The target is the acyl carrier protein AcpXL from Gammaproteobacteria: MTTLERLQALLVKHNQVTHGDLVPAASLEALGLDSMDTIDLLFNIEDEFNITVPRDQAPLKTLQDVVDYIDRLVSEQHVQPAIEERGP

The starting binder is a 122-residue nanobody: QVQLQESGGGLVQAGGSLRLSCAASGTISGANIMGWYRQAPGKEREFVATINRRGLAKYADSVKGRFTISRDNAKNTVYLQMNSLKPEDTAVYYCAVEELEPGSFFNFRIYWGQGTQVTVSS

This is the structural model for those sequences.
């Protein structure tokens, strides 16, 4: 499955969103996730892709932005698959 | 603005158990993650476990199956039950509260406790 397909599955499974709304250009703001849903999604993404998402502010606006960010983190972190630090 | 008070550290023999607690006081938004990190002498601080307000937990591979994180939202308190302790678990354990910045996607402010020493002897 592609990164987009895996992310779509997480959103449908764990949030009150319709699969048809999850196109790449979809605005993250328009998905209606509250702050707790956003934190839950973070944990689900980290588990699904076996990555650690930095707690820095990211300029993410669309679903495709999240896909691209996940792909970058996977590329960076799976060189050493036992990534266990979250910073500070 | 947020203060963290850790407790429960100490000296224990290998195979033993300890339970760490960390109470957060002050003003904390409801959008937070609580967690535990540790730092052994001469090493970088490393992730141990985190838990969100809905009870979803994440663990470092080195502690899966031995450590359990939990939280009491009414008390703003996070716990780490540490079982089957090994000398390699010896470290200062730090409590963390990670508060999601309003309107952001994955940007957090992090508050740290002062740390509590855990020493596991053979």
């Amino acid at each position: 499955m592609t990164t987009l397909e895996r992310l779509q599955a997480l959103l449908v499974k764990h949030n009150q969103v319709t699969h048809g709304d999850l196109v790449p250009a979809a605005s993250l703001e328009a998905l209606g996730l509250d702050s707790m849903d956003t934190i839950d999604l973070l944990f689900n993404i980290e588990d699904e892709f076996n990555i650690t998402v930095p707690r820095d502010q990211a300029p993410l606006k669309t679903l495709q932005d999240v896909v691209d960010y996940i792909d970058r983190l996977v590329s960076e972190q799976h060189v050493q698959p036992a990534i266990e630090e979250r910073g500070p | 603005q947020v203060q963290l008070q850790e407790s429960g550290g100490g000296l224990v023999q290998a195979g033993g158990s300890l339970r760490l607690s960390c109470a957060a006081s002050g003003t904390i938004s409801g959008a937070n993650i609580m967690g535990w990190y540790r730092q052994a002498p001469g090493k970088e601080r490393e992730f141990v476990a985190t838990i969100n307000r809905r009870g979803l937990a994440k663990y470092a591979d080195s502690v899966k199956g031995r450590f359990t994180i939990s939280r009491d939202n009414a008390k703003n308190t996070v716990y780490l039950q540490m079982n089957s302790l090994k000398p390699e678990d010896t470290a200062v354990y730090y409590c963390a509260v990670e508060e999601l910045e309003p309107g952001s996607f994955f940007n957090f402010r992090i508050y740290w406790g002062q740390g509590t020493q855990v020493t596991v002897s053979s």

The site is largely helical. It combines hydrophobic target residues, including L28, M36, I39, L42 and F43, with the acids D37, D40, E46 and D47 and a loop carrying R55. In the starting complex, the binder's CDR2 faces target F43 and the acids, CDR1 lies against target S35, I39 and F43, and CDR3 brings three phenylalanines to the hydrophobic surface. Numbering is sequential along each chain and follows no antibody scheme.

All structures and binding effects here come from computation, not experiment. Each variant is made from the incumbent, the best design so far, and compared with it. Mutations are always in the binder.

F108→L, in CDR3, is predicted to bind worse than the starting design. F108 rests against target I39, L42 and R55 and shares a backbone hydrogen bond with R55. The leucine variant cannot be placed reliably, so its contacts are unknown, but the smaller side chain may fill this space too poorly to anchor the loop.

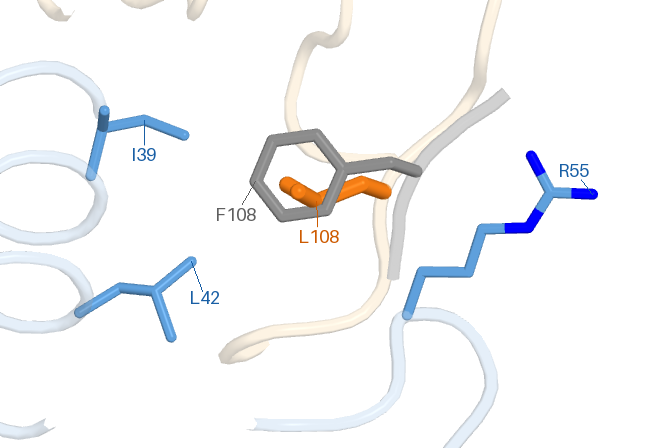
F108→L with target I39, L42 and R55; close-ups show the old side chain in gray, the new one in orange and target residues in blue. Dashes in these pictures mark polar contacts in a single prediction; some don't hold up in repeat predictions, and the text doesn't count them.

F106→N, also in CDR3, leaves predicted binding about the same and is not kept. The ring's contacts with target T38, L42 and I45 give way to hydrogen bonds with target D56 and Y69 and the target backbone at P54, D56 and A58. These polar bonds plausibly make up for the lost packing.

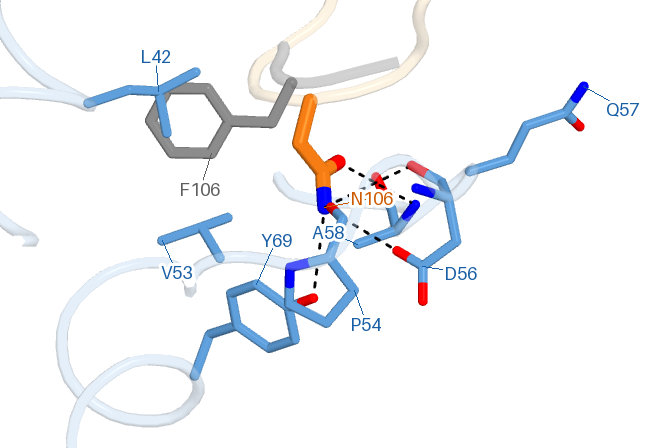
F106→N with target L42, V53, P54, D56, Q57, A58 and Y69.

With T50→Q in CDR2, the nanobody is predicted to bind better. Threonine only grazes target F43, whereas glutamine lies against the ring and hydrogen-bonds to target R55. The longer side chain apparently spans a gap, offering its methylenes to the aromatic surface and its amide to a polar partner. This variant becomes the incumbent.

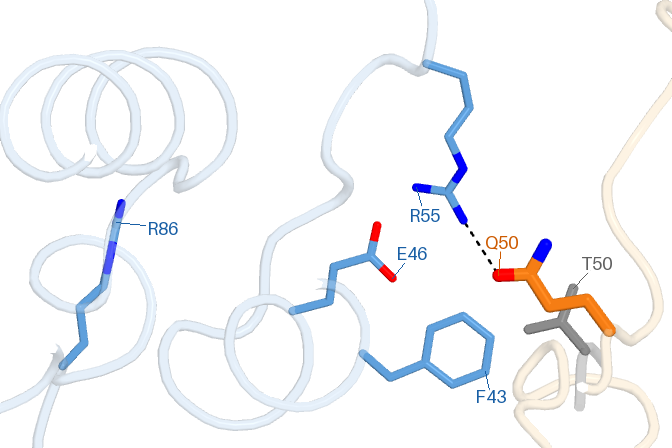
T50→Q with target F43, E46, R55 and R86.

The CDR3 mutation L100→K is predicted to bind worse and is set aside. Leucine touches target S35, T38 and I39, while lysine keeps S35 and T38 but loses I39. In this background, losing the hydrophobic contact may be the cost, especially as the new charge gains no salt bridge.

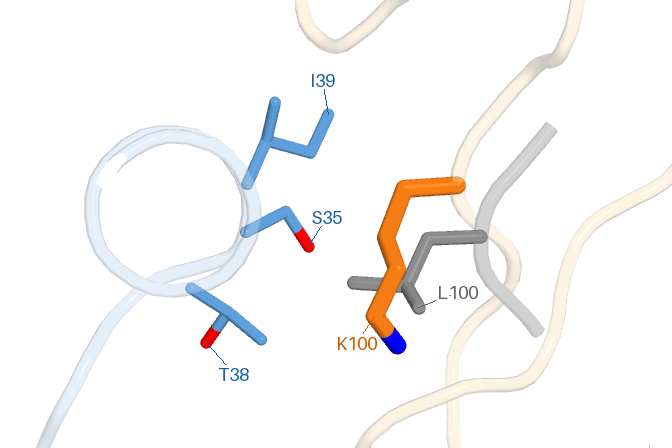
L100→K with target S35, T38 and I39.

N52→K, in CDR2, makes little difference to predicted binding. Asparagine hydrogen-bonds to target D40 and touches F43. Lysine keeps the F43 contact, reaches target I39 and forms a salt bridge with D40. Binder R54 already pairs with that acid and now loses its packing against it, so a second positive charge may add little. The incumbent retains N52.

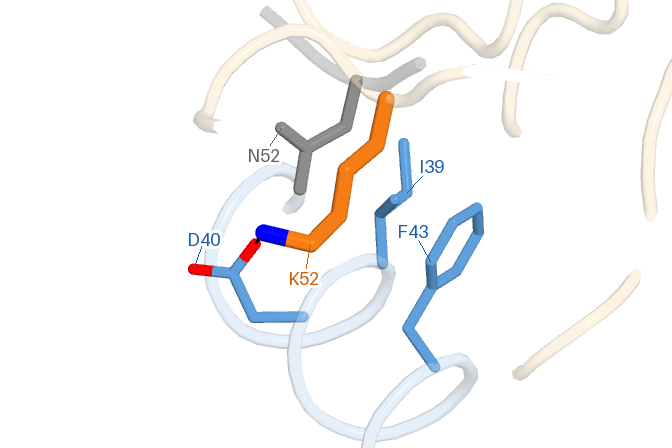
N52→K with target I39, D40 and F43.

For K58→H, further along CDR2, predicted binding is essentially unchanged. Lysine's salt bridges with target E46 and D47 become hydrogen bonds from histidine, which still lies against target F43. Binder Q50 also gains a hydrogen bond to target E46. The two arrangements seem to serve this acidic edge about equally, and the incumbent stands.

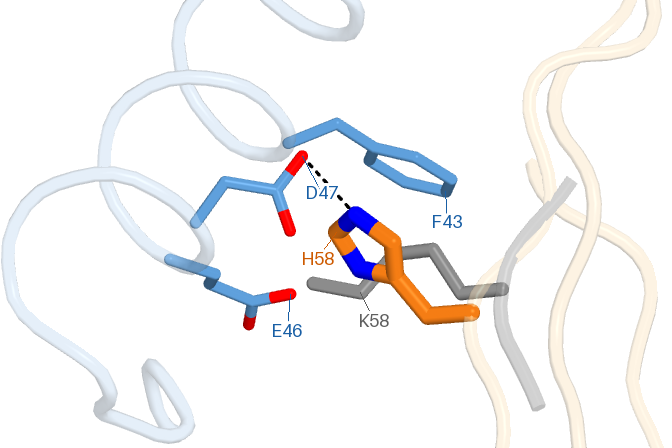
K58→H with target F43, E46 and D47.

Combining L56→G and K58→H in CDR2 gives a variant predicted to bind about as well as the incumbent, and it is not adopted. Histidine again hydrogen-bonds to target E46 and D47, while glycine gives up nearly all of leucine's contact with target F43. That contact appears dispensable here, perhaps because several other binder residues surround the ring.

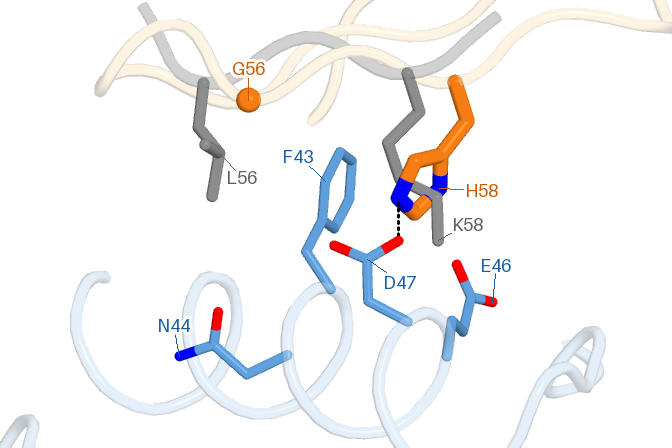
K58→H and L56→G with target F43, N44, E46 and D47.

K58→H together with E98→D and S104→T in CDR3 is predicted to bind better, and all three mutations are carried forward. H58 and Q50 form the same hydrogen bonds to the target acids as in the earlier histidine variants. The shorter D98 keeps the salt bridge to target R55, now packs against it and adds a bridge to target R86, while binder I110 also meets R55. Position 104 only brushes target T38 with either side chain. Since K58→H alone is neutral, a closer fit around R55 is a plausible source of the gain, although no variant isolates it.

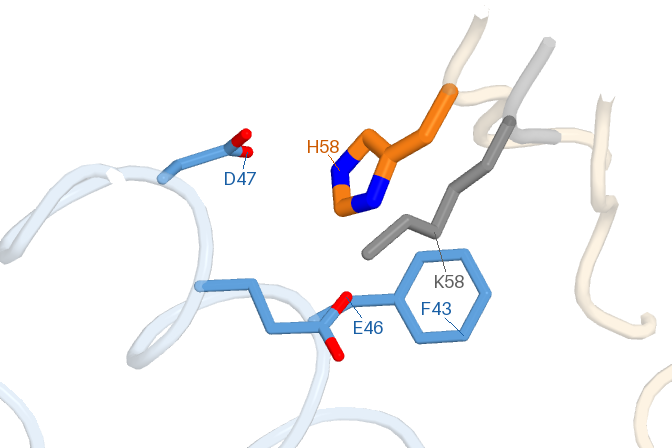
K58→H with target F43, E46 and D47.

Reverting two CDR2 positions, Q50→T and H58→K, makes predicted binding worse, so Q50 and H58 stay. Threonine loses the hydrogen bonds to target E46 and R55 and scarcely reaches F43. Lysine touches target F43 and E46 without recovering its earlier salt bridges. The result agrees with the benefit of T50→Q alone, though both reversions may contribute.

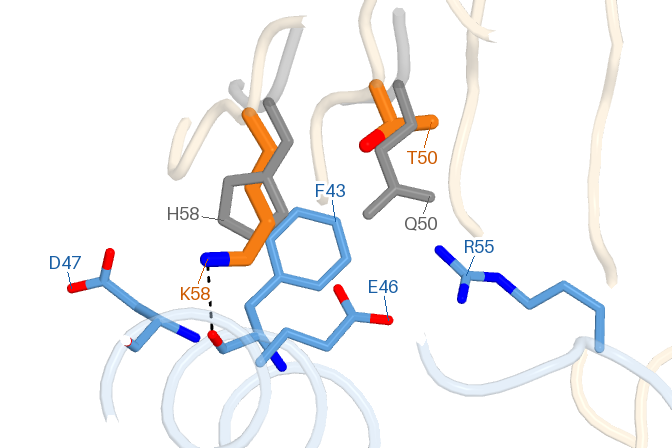
H58→K and Q50→T with target F43, E46, D47 and R55.

The CDR3 pair L100→Y and F106→Y is predicted to bind far worse and is dropped. Y100 meets target S35, T38 and I39, as leucine does. Y106 keeps target T38, L42 and I45, loses L60 and hydrogen-bonds to the backbone of L42. These modest contact changes do not explain so large a loss, and neither tyrosine can be blamed separately.

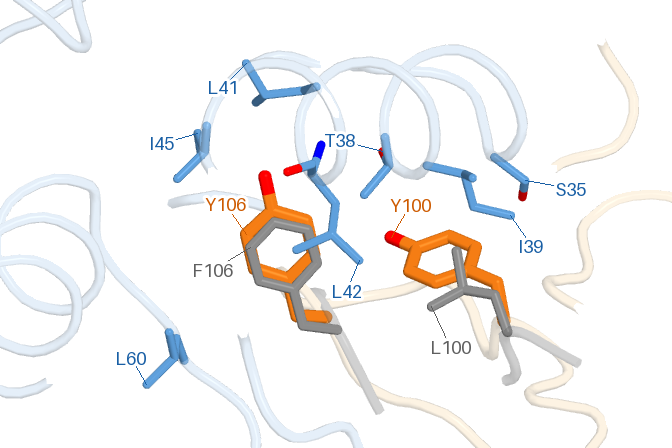
F106→Y and L100→Y with target S35, T38, I39, L41, L42, I45 and L60.

G30→N, in CDR1, has no appreciable effect on predicted binding. Both residues only skim target M36, which suggests that this position is too peripheral for the added amide to matter. G30 remains.

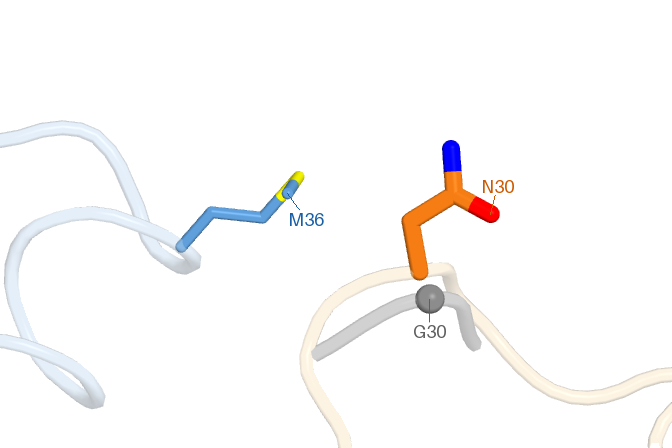
G30→N with target M36.

With F106→G, the binder is predicted to bind worse, and the incumbent is retained. Removing the ring gives up packing against target T38, L42, I45 and L60, leaving only faint contact with target R55 and Q57. Unlike asparagine at this position, glycine has no side chain to form compensating hydrogen bonds, and it may also loosen the loop.

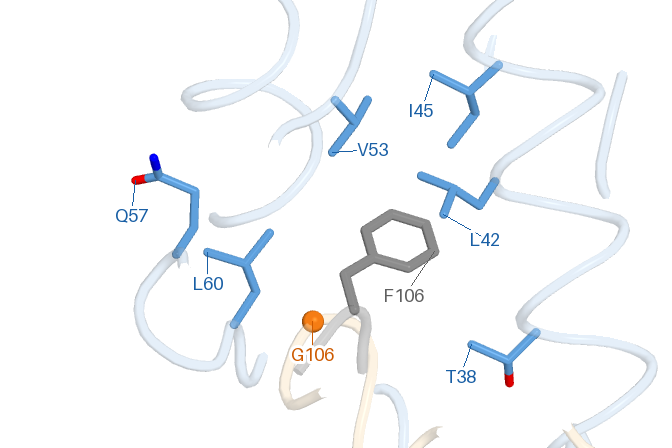
F106→G with target T38, L42, I45, V53, Q57 and L60.

A variant carrying R53→H in CDR2 with F105→L and F108→Y in CDR3 is predicted to bind worse and is not kept. H53 still touches target M36, and Y108 still meets target I39, L42 and R55, although binder I110 loses R55. The clearest change is at 105, where phenylalanine reaches target L28, L33, T38 and L41 but leucine reaches only L28. Underfilling this hydrophobic patch is a likely cause, though the mutations are not separated.

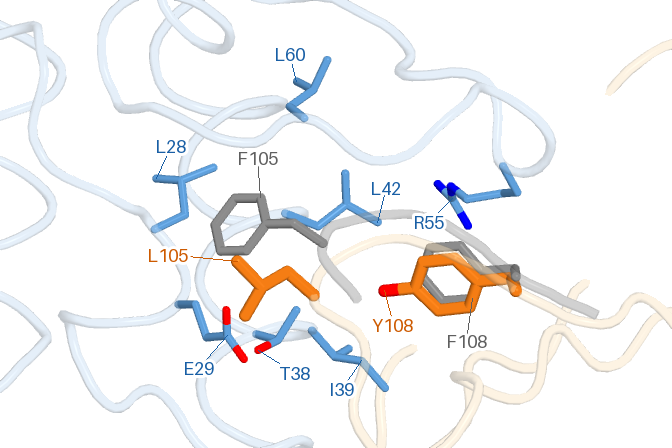
F105→L and F108→Y with target L28, E29, T38, I39, L42, R55 and L60.

A31→F in CDR1, paired with F108→D, yields far worse predicted binding and is discarded. In the incumbent, A31 sits against target S35, and F108 covers target I39, L42 and R55. No dependable bound structure emerges for the variant. A carboxylate would suit that largely hydrophobic surface poorly, and a ring at 31 might crowd the target helix, but both explanations are inferences.

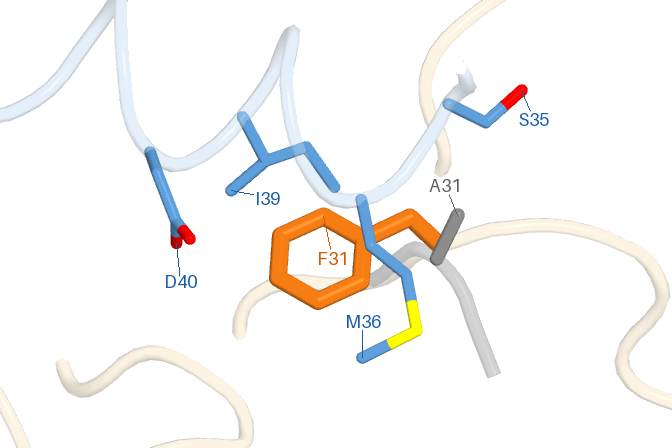
A31→F, with the variant laid onto the incumbent's pose, beside target S35, M36, I39 and D40.

N52→S with L100→K is predicted to bind better, and this variant becomes the incumbent. Serine keeps contact with target F43 but loses the hydrogen bond to D40. Lysine touches target S35 and I39, this time holding I39 and giving up T38. Elsewhere, binder A31 gains target M36, binder L56 gains target D40 as R54 stops packing there, and binder F105 trades target L33 and T38 for L60. Because L100→K alone is unfavorable in an earlier background, the gain may reflect a resettling of the interface that depends on S52 or on the mutations adopted in between.

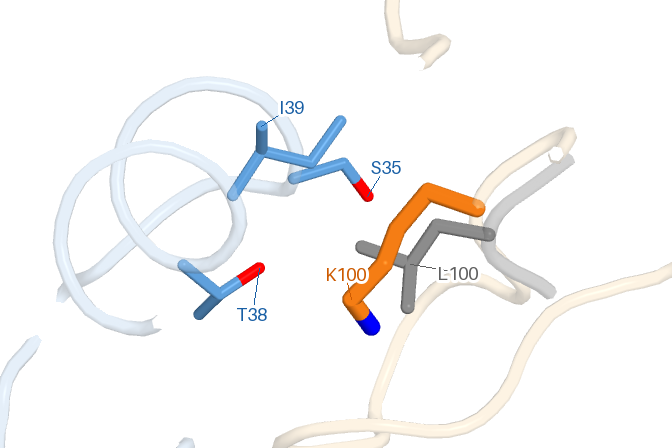
L100→K with target S35, T38 and I39.

The CDR3 mutations F105→D and N107→Q together are predicted to bind far worse, and neither is kept. In the incumbent, F105 lies among target L28, L31, L60, T62 and V66, and N107 hydrogen-bonds to the backbone of target Q57. The variant's placement is too uncertain to assign contacts. Putting a charge among those mostly hydrophobic residues is the likelier problem, although Q107 may contribute.

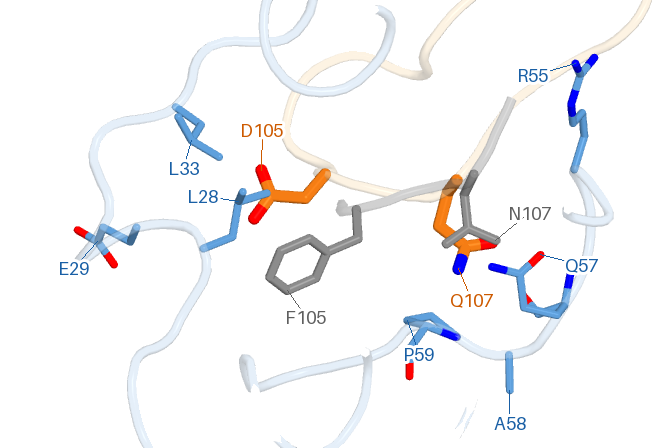
F105→D and N107→Q, laid onto the incumbent's pose, with target L28, E29, L33, R55, Q57, A58 and P59.

With R53→Y and F105→W, the nanobody is predicted to bind better, and both mutations enter the incumbent. Tyrosine rests on target M36 as arginine does. Tryptophan keeps target L28, L60, T62 and V66, exchanges L31 for L41 and L63, and hydrogen-bonds to the backbone of target K61. Binder N107 and F108 lose their hydrogen bonds to the target backbone. The larger indole, with its NH donor, probably fits the patch well enough to outweigh those losses, but its share cannot be separated from that of Y53.

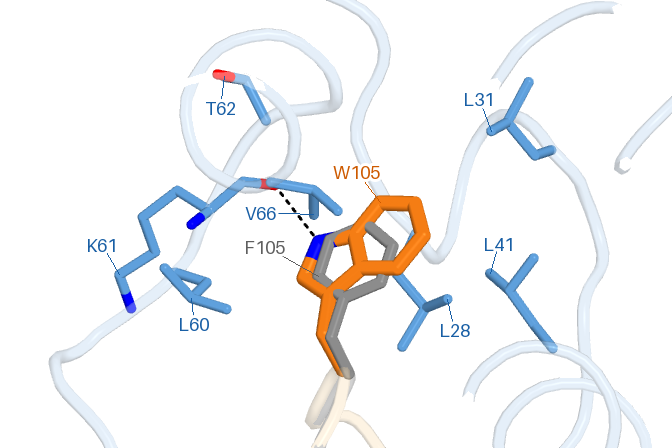
F105→W with target L28, L31, L41, L60, K61, T62 and V66.

N32→R, in CDR1, is predicted to bind far worse and is rejected. Asparagine makes only glancing contact with target I39, whereas arginine reaches target F43 and brings its positive charge near target R55. The binder shifts: its Y53 and R54 move onto target F43, its A31 loses target S35, and its I33 loses target I39 and F43. Added bulk and charge repulsion probably displace CDR1 together.

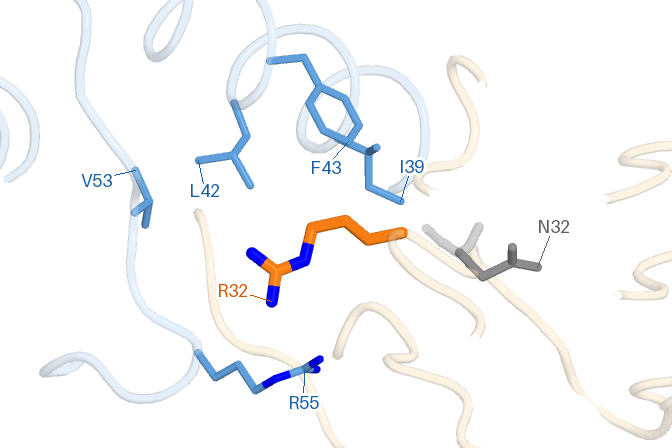
N32→R with target I39, L42, F43, V53 and R55.

For G103→Y with F106→Y, both in CDR3, predicted binding is far worse, and the incumbent stands. G103 lightly touches target L28 and E29, while Y103 finds no consistent partner. Y106 keeps target L42 and V53 and gains L60, but loses L41, I45 and the hydrogen bond to Q57. Binder W105 also loses target T62 and L63, suggesting a disturbed loop. Both variants containing Y106 fare badly, but each carries a second tyrosine that could be responsible.

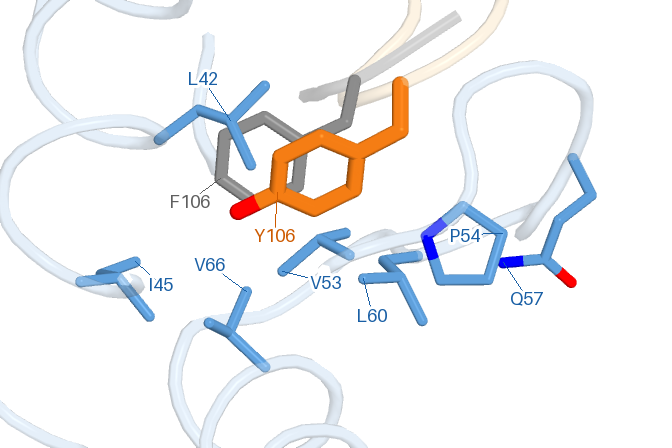
F106→Y with target L42, I45, V53, P54, Q57, L60 and V66.

The best design overall carries T50→Q, N52→S, R53→Y, K58→H, E98→D, L100→K, S104→T and F105→W. It is predicted to bind far better than the starting nanobody, and its interface is modelled with confidence.

Its sequence is: QVQLQESGGGLVQAGGSLRLSCAASGTISGANIMGWYRQAPGKEREFVAQISYRGLAHYADSVKGRFTISRDNAKNTVYLQMNSLKPEDTAVYYCAVDEKEPGTWFNFRIYWGQGTQVTVSS

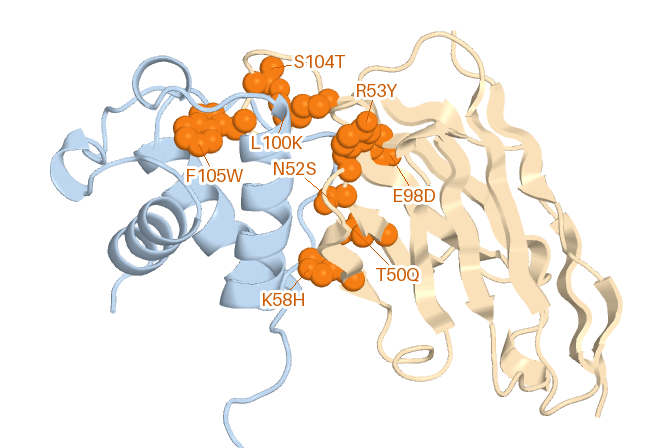
The final complex, with the target in pale blue, the binder in pale orange and the side chains that differ from the start as orange spheres.

The predictions favor a binder that covers the target's hydrophobic surface with aromatic residues from CDR3. Position 105 suits a large ring, with tryptophan in the best design reaching target L28, L41, L60, L63 and V66. Position 108 favors phenylalanine over leucine against target I39, L42 and R55. Phenylalanine also serves at 106, where a hydrogen-bonding asparagine is tolerated in the starting background.

Around this core, the predictions favor polar side chains that reach the target's charges. Binder Q50 links target E46 and R55 while lying on F43, binder D98 pairs with target R55, and binder R54 pairs with target D37 and D40. Either histidine or lysine at 58 can serve target E46 and D47. S52 and K100 are favored as a pair, with no support for K100 alone, while positions 30 and 56 tolerate the changes tried.

The predictions argue against leucine at 108, glycine at 106 and arginine at 32, near target R55. On the less direct evidence of combined mutations, they also discourage aspartate at 105 or 108, leucine at 105, and tyrosine at 106 alongside another at 100 or 103.